Side-chain changes in a minibinder designed against a DUF4252 domain-containing protein

The target was a DUF4252 domain-containing protein from Bacteroidaceae.

Target sequence: MKRMYILGALLWLCSFVTYAQENLFDRFSEMEGVTSVYVSKAMFSMMSDIKVDGLQLEGIGQKLESLQVLNSEKASVIQKLREAVTGFTPKHGYESLVRVRDDGEKVDILLKKHSNSINEFVVLADEPKEFTLIVITGRMSLQDIQDIIGEKKHK

Starting binder sequence: SSEIRSLIRELREVIRDYPGDPVVVAHATILAVIAIISGPDGDPSVEELREALKDLIREAKNN

Modelled complex:
């Protein structure tokens, strides 16, 4: 009887290890040489609509679930980040919206559409001495962005 | 090109200088993403959005 409980506990622990998939923010946010910022859904709900001259961002905060930023200027961390972001590919559902390659800098904006109308925007800005990763998750769509842009212009 | 690089540089300065102000970082990031997706034919232009970002930073400093 005691051996069955021990075996069951070990199987249960192995299941937890299998499910404990580390995400990029959890891996890097506490690492030395990393600046990290997390914006929660609660924080977005508290953000009043931003009124910037000529831009109305009304309702965008209501559509956002999270924003995660990782930034590093430390060479050893940059190398680890470059290896960790190799999964942002079409095979994993990421569509390239913007791709800039200029003067040693690489900028990508990627979109992954999830179930339940959740979208994931990924910003990768990679240069020799600085690496920036941003992940925005929520109900914000390309149409929402186009609506913001188009609202300002009436011929 | 050079306009998008300048925008990313401004965004990185916000991230480095104001990491304890998630509201400023969120606003700066959303503005930058809109500008880059809009592209060179966008209205507002990348430069107009860059000026909006500078205004946002100035107001954040005043609060």

All structures and effects on binding described here were computed, and none was measured experimentally.

The predicted effect of p.Ser1Arg + p.Arg12Asn + p.Val25Trp + p.Ile36Gly was a large loss of target engagement. No reliable complex was obtained, and no single change could be blamed. In the starting binder, Arg12 of helix 1 had formed a salt bridge with target Glu127 and hydrogen bonds to Thr132 and nearby backbone. In helix 2, Val25 had rested on target Val37, and Ile36 on target Val98 and Ile109.

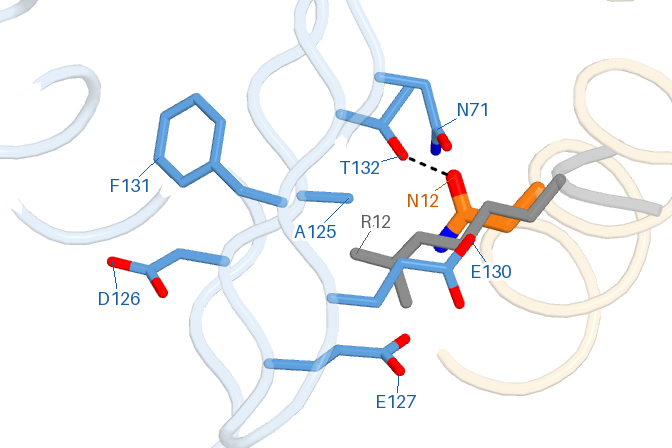
Position of p.Arg12Asn near target Glu127, Glu130 and Thr132, with the old side chain gray, the new one orange and target residues blue. Dashes in these pictures mark polar contacts in a single prediction; some don't hold up in repeat predictions, and the text doesn't count them.

Where p.Arg5His was made, predicted affinity was preserved. This helix 1 position lost its salt bridges to target Asp102 and Asp103 but still lay against Asp102 and Glu105. A new hydrogen bond to target Glu105 may have compensated. The parent sequence was retained.

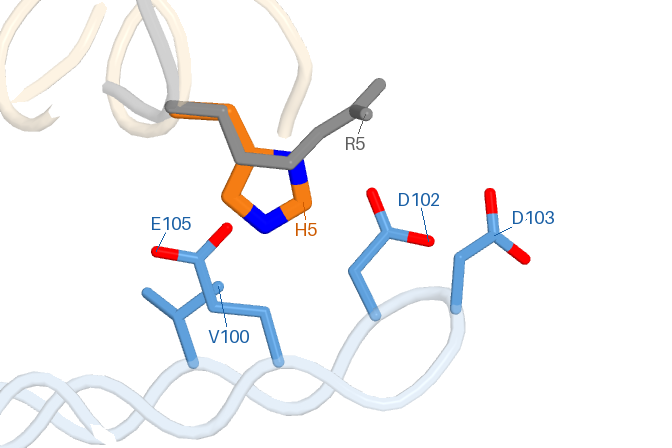
Position of p.Arg5His near target Asp102, Asp103 and Glu105.

When p.Arg16Gln + p.Leu31Met + p.Ile34Glu + p.Asp43Lys was applied, binding was expected to weaken, and the candidate was dropped. Salt bridges from binder Arg16 to target Glu130 and from binder Asp43 to target Lys153 disappeared. Glu34 abandoned the target's helical Ile145, Ile148 and Ile149, a nonpolar surface poorly suited to a carboxylate. Any of these losses could have contributed.

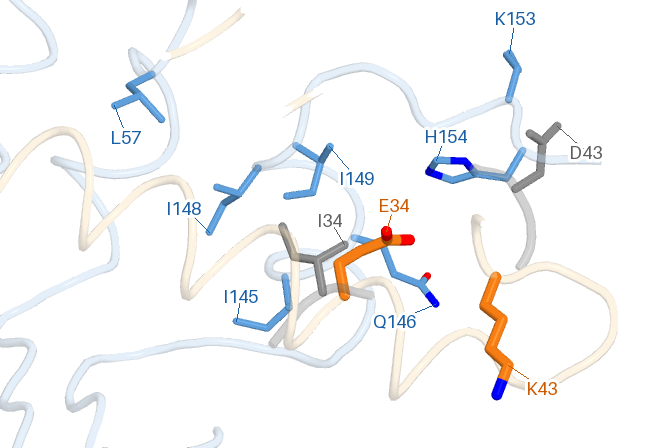
Positions of p.Ile34Glu + p.Asp43Lys near target Ile145, Ile148, Ile149 and Lys153.

Predicted engagement with p.Arg12Gln + p.Asp21Asn + p.Thr29Leu + p.Ala52Gly fell far below that of the parent sequence. Gln12, shorter and uncharged, kept the hydrogen bond to target Thr132 but lost the Glu127 salt bridge and the bonds to target backbone. Gly52 lost contact with target Val52 and may have loosened binder helix 3. Leu29 kept threonine's partners, and position 21 remained outside the interface.

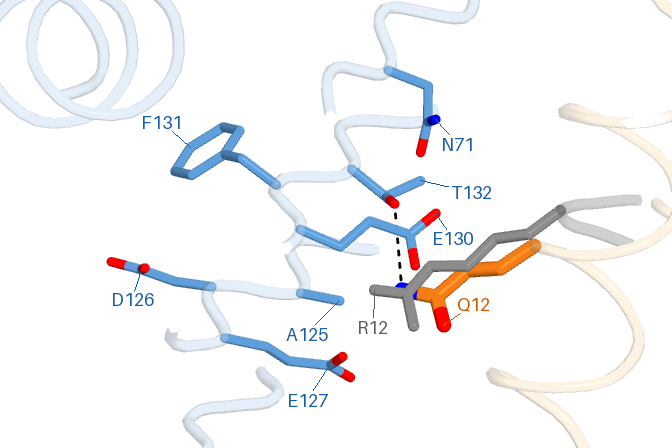
Position of p.Arg12Gln near target Glu127, Glu130 and Thr132.

Where p.Arg12Tyr + p.Ile15Phe + p.Ala26Met + p.Ser38Ile was made, predicted affinity dropped sharply. The binder shifted, and Tyr12 exchanged arginine's polar network for a hydrogen bond to target Asn71. Phe15 reached target Leu67 and Ile134, while Met26 left target Val39 and Phe44. The added bulk may have displaced the binder, whose Val25 also lost target Val37.

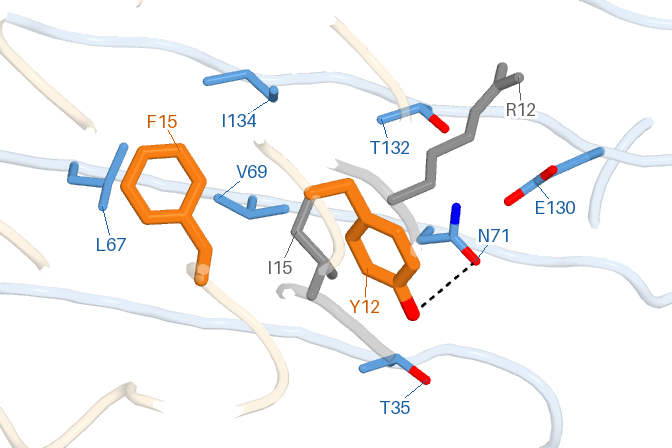
Positions of p.Arg12Tyr + p.Ile15Phe near target Leu67, Val69, Asn71 and Thr132.

When p.His27Lys was applied, binding was expected to strengthen, and this candidate became the parent sequence. Like histidine, the helix 2 lysine lay against Met47 and Ile50 in a target loop, but it added a hydrogen bond to target Ser48. A flexible hydrocarbon stem with a polar tip plausibly suited this mixed surface.

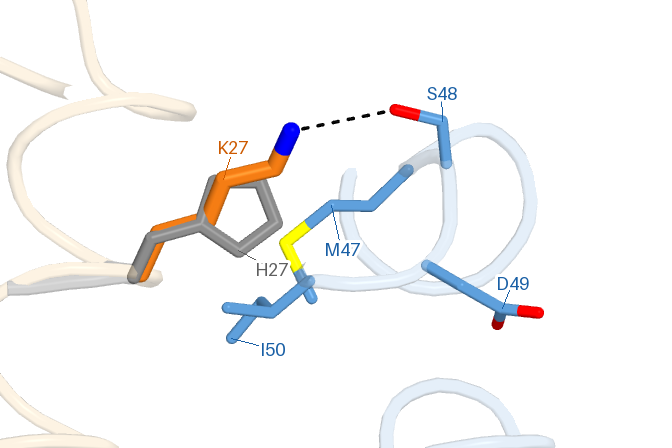
Position of p.His27Lys near target Met47, Ser48 and Ile50.

Predicted engagement with p.Ile34Pro was comparable to that of the parent sequence, which was retained. Isoleucine had pressed against target Ile149, whereas proline only grazed Ile145 and Ile149. Proline usually strains a helix, so the tolerance was notable. New contacts elsewhere, including binder Leu11 with target Ile134, may have offset the cost.

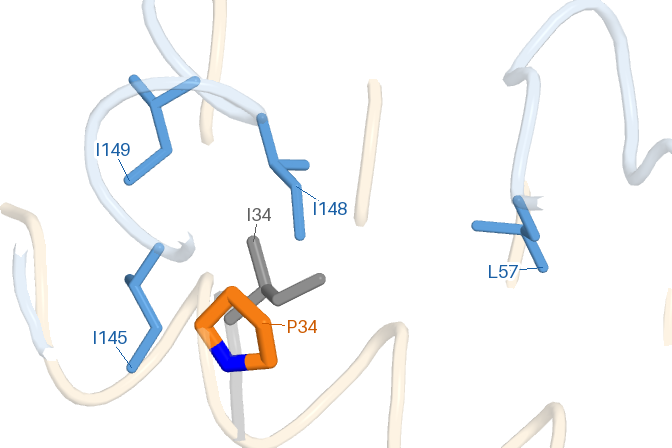
Position of p.Ile34Pro near target Ile145 and Ile149.

Where p.Val25Ala was made, predicted affinity fell steeply. Alanine still touched Val37 on a target strand, so the contacts alone did not explain the loss. The smaller side chain may have left this nonpolar junction poorly filled.

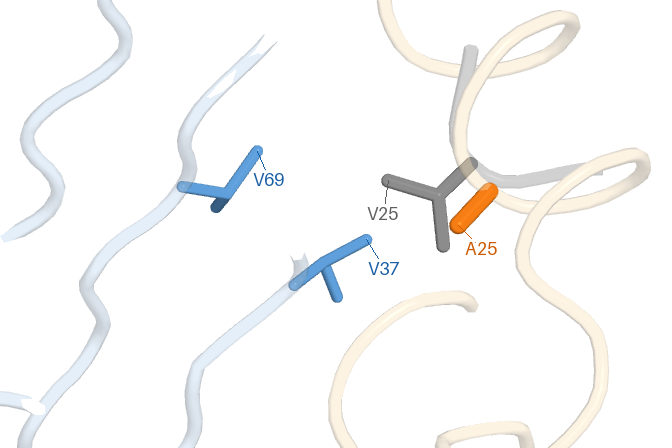
Position of p.Val25Ala near target Val37 and Val69.

When p.Asp43Glu was applied, binding was expected to remain about the same. In the parent sequence, this loop aspartate lay against target Lys153 without a salt bridge. The longer glutamate formed one, but ion pairs near solvent often contribute little, and the change was not kept.

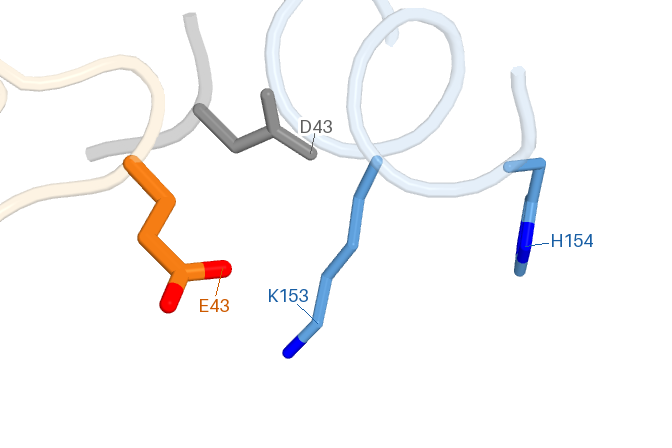
Position of p.Asp43Glu near target Lys153 and His154.

The predicted effect of p.Ser1Trp + p.Val23Ala + p.Leu49Lys + p.Ala52Lys was a large reduction in engagement. Trp1 gained a hydrogen bond to target Asp102, and both lysines bonded to target backbone. However, Ala23 largely surrendered valine's packing on target Met43 and Met47, and binder Ile4 lost target Val100. The new peripheral bonds apparently did not outweigh the combined disruption.

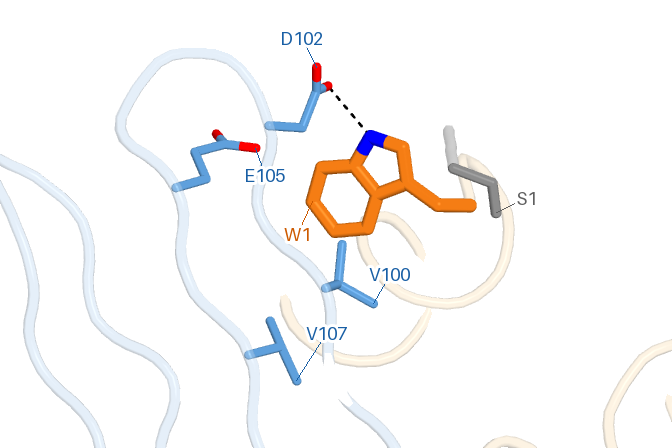
Position of p.Ser1Trp near target Val100, Asp102 and Glu105.

Where p.Arg16His + p.Leu31Met + p.Ile34Pro + p.Leu49Phe was made, predicted affinity fell greatly, and no dependable binding arrangement emerged. Binder Arg16 had paired with target Glu130, Leu31 had rested on target Ile50, and Leu49 had grazed target Leu55. Because Pro34 alone had been tolerated, the other changes or their combination were the likelier cause.

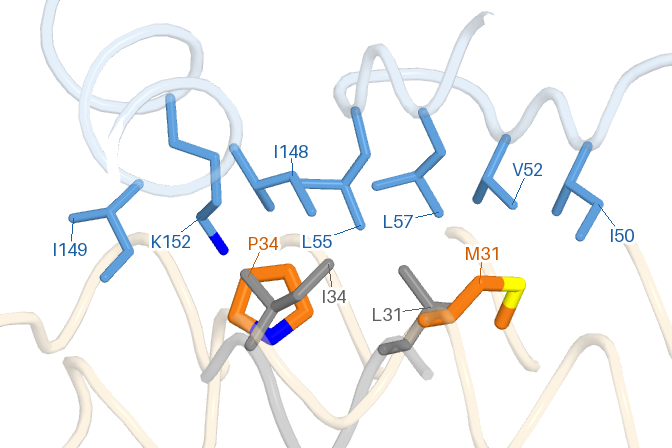
Positions of p.Leu31Met + p.Ile34Pro near target Ile50, Leu55 and Ile149.

When p.Val33Ser was applied, binding was expected to weaken greatly. This helix 2 valine had only brushed target Ile109, Val123 and Ile136. Serine met target Phe121, but binder Ala26, Ile30 and Ile36 lost target Phe44, Leu64 and Val98, respectively. A hydroxyl in these hydrophobic surroundings probably unsettled packing along the helix.

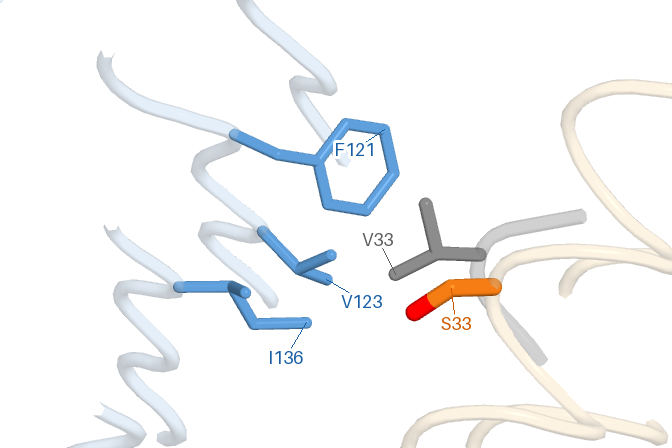
Position of p.Val33Ser near target Phe121, Val123 and Ile136.

Predicted engagement improved with p.Glu48Gln, which was carried into the parent sequence. The helix 3 glutamate had made no lasting target contact, whereas glutamine hydrogen-bonded to the backbone of target Asp53. Removing a negative charge near that acidic loop residue may have helped, as may new packing of binder Leu11 and Thr29 on target Ile134 and Ile136.

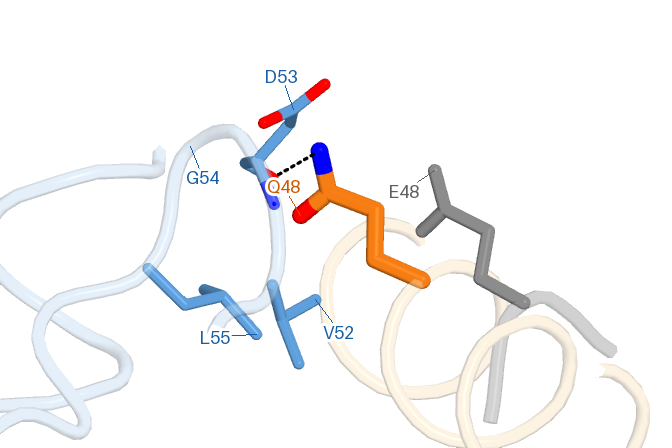
Position of p.Glu48Gln near target Val52, Asp53 and Leu55.

Where p.Asn63Gln was made, predicted affinity declined. Neither residue at the binder's C terminus made lasting contact with the target. Binder Leu11, Arg12 and Ile37 lost packing on target Ile134, Ala125 and Phe121, respectively, but no direct link to the change was evident.

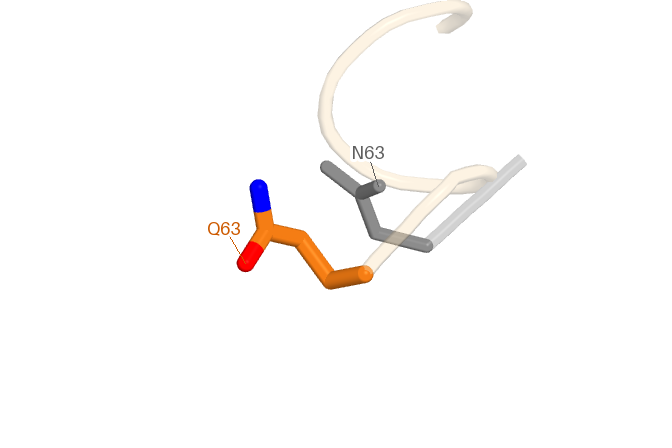
Position of p.Asn63Gln, with the old binder overlaid on the new pose and no target residue close enough to draw.

When p.Val23Glu + p.Val33Leu + p.Ser38Ala + p.Pro40Ala was applied, binding was expected to strengthen, and all four helix 2 changes entered the parent sequence. Leu33 packed on target Ile109 and Phe121, plausibly filling space that valine had left. Glu23 gave up target Met43 but kept Met47 and hydrogen-bonded to Ser48. Ala38 stayed on target Ile149, and Ala40 newly reached target Val98. Their individual contributions were not resolved.

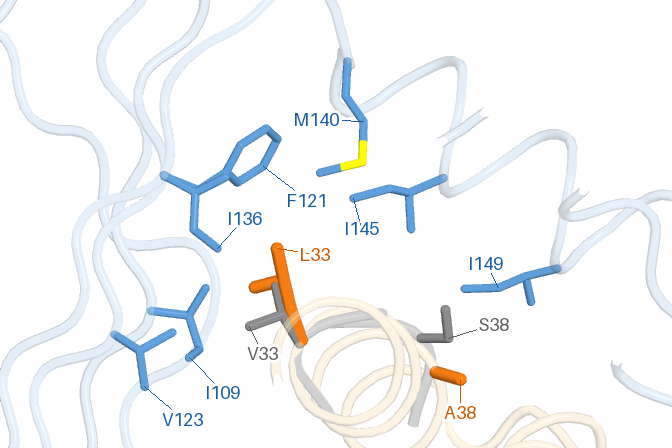
Positions of p.Val33Leu + p.Ser38Ala near target Ile109, Phe121 and Ile149.

Predicted engagement with p.Ile4Val + p.Glu23Ala + p.Thr29Ala + p.Gln48Glu was comparable to that of the parent sequence, which was retained. Val4 kept target Val100 and Val107, Ala23 lost the bonds to target Ser48, and Ala29 held target Ile134 but released Leu67 and Ile136. A salt bridge from Glu48 to target Lys152 and added packing by binder Leu33 and Ile37 may have balanced these losses.

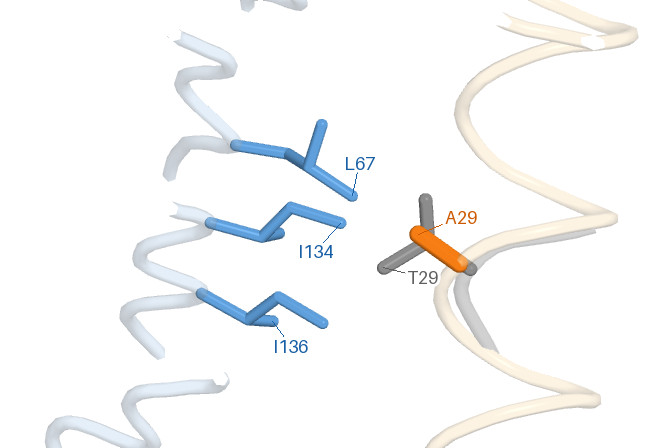
Position of p.Thr29Ala near target Leu67, Ile134 and Ile136.

Where p.Ser1Lys + p.Val25Ile + p.Ala26Arg + p.Leu33Met was made, predicted affinity dropped markedly. Arg26 reached the backbone of target Ser48 but left Val39, bringing bulk and charge into a nonpolar site that alanine had occupied. Ile25 kept target Val37, and Met33 traded target Ile109 for Val123 and Ile136. Binder helix 1 lost contacts with target Val100 and Val107, suggesting a wider disturbance.

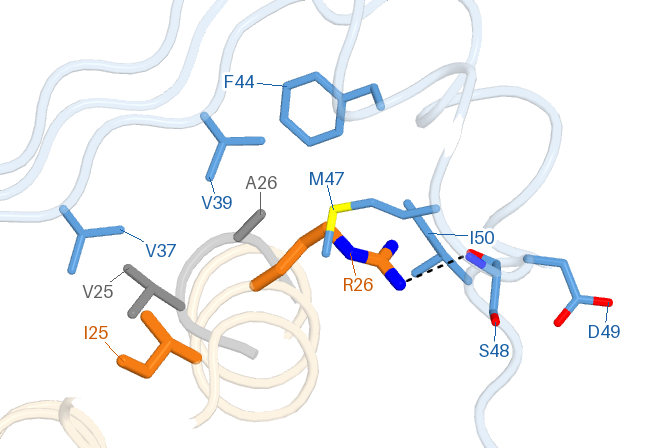
Positions of p.Ala26Arg + p.Val25Ile near target Val37, Val39, Phe44 and Ser48.

When p.Val25Ile was applied alone, binding was expected to stay about level, and the change was not adopted. Isoleucine covered target Val37 as valine had, although binder Pro19 and Ala26 lost target Thr35 and Val39. This change by itself was therefore unlikely to explain the preceding candidate's decline.

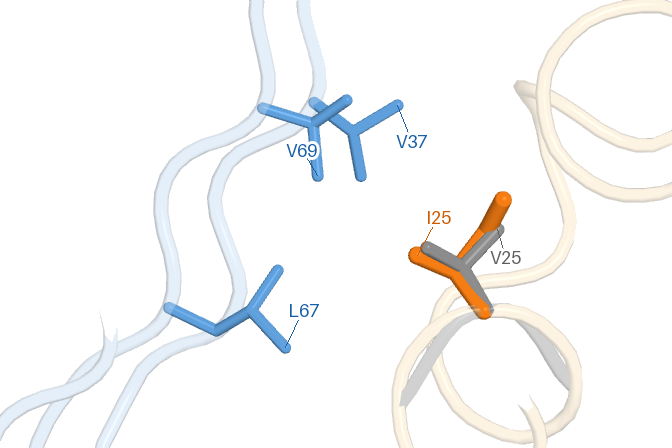
Position of p.Val25Ile near target Val37, Leu67 and Val69.

Predicted engagement with p.Asp43Tyr resembled that of the parent sequence, which was retained. Tyrosine gave up the salt bridge to target Lys153, hydrogen-bonded to target Gln146 and lay along target Ile149 through Lys152. Broader packing apparently substituted for the ion pair without net benefit.

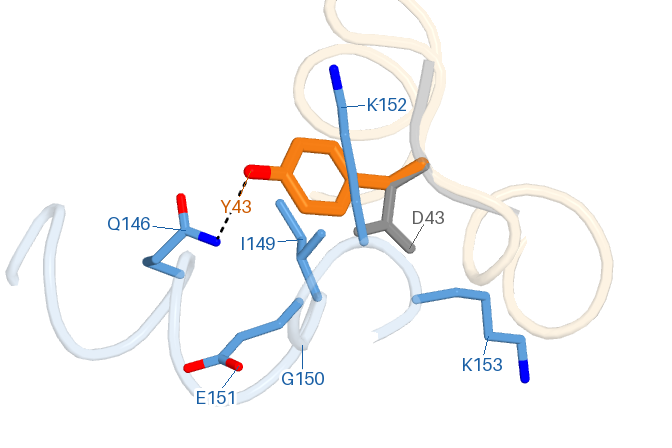
Position of p.Asp43Tyr near target Gln146, Ile149 and Lys153.

The best design carried p.Val23Glu + p.His27Lys + p.Val33Leu + p.Ser38Ala + p.Pro40Ala + p.Glu48Gln. Its interface was modelled with confidence, and its predicted binding far exceeded that of the starting binder.

Final binder sequence: SSEIRSLIRELREVIRDYPGDPEVVAKATILALIAIIAGADGDPSVEQLREALKDLIREAKNN

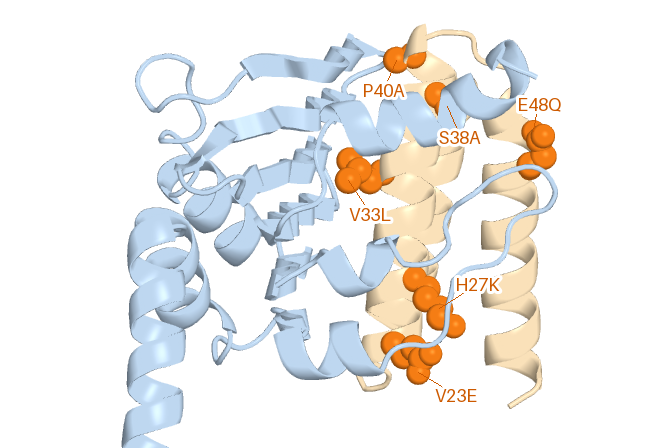
The final complex, with the target pale blue, the binder pale orange and side chains differing from the start shown as orange spheres.

Overall, the predictions favored a largely nonpolar helix 2 fitted closely to the target's hydrophobic strands and flanking helices. Binder position 25 called for valine or isoleucine against target Val37, and position 33 for an aliphatic residue, leucine in the best design, near target Ile109 and Phe121. Binder Ala26, Ile30, Ile36 and Ile37 extended this surface, with Ile4, Ile8 and Ile15 contributing from helix 1.

Around this core, the predictions favored Arg12 and Arg16 facing target Glu127 and Glu130, although both were replaced only alongside other changes. They also favored Lys27 bonding to target Ser48. Gln48 helped when introduced alone, but glutamate was later tolerated there in combination. Binder positions 5 and 43 accepted alternatives without gain. The clearest changes to avoid were alanine at position 25 and serine at position 33, with an unexplained penalty for glutamine at position 63. Bulky residues at position 26 and glutamate at position 34 appeared unfavorable on combined changes only, and extra peripheral hydrogen bonds did not by themselves ensure better predicted binding.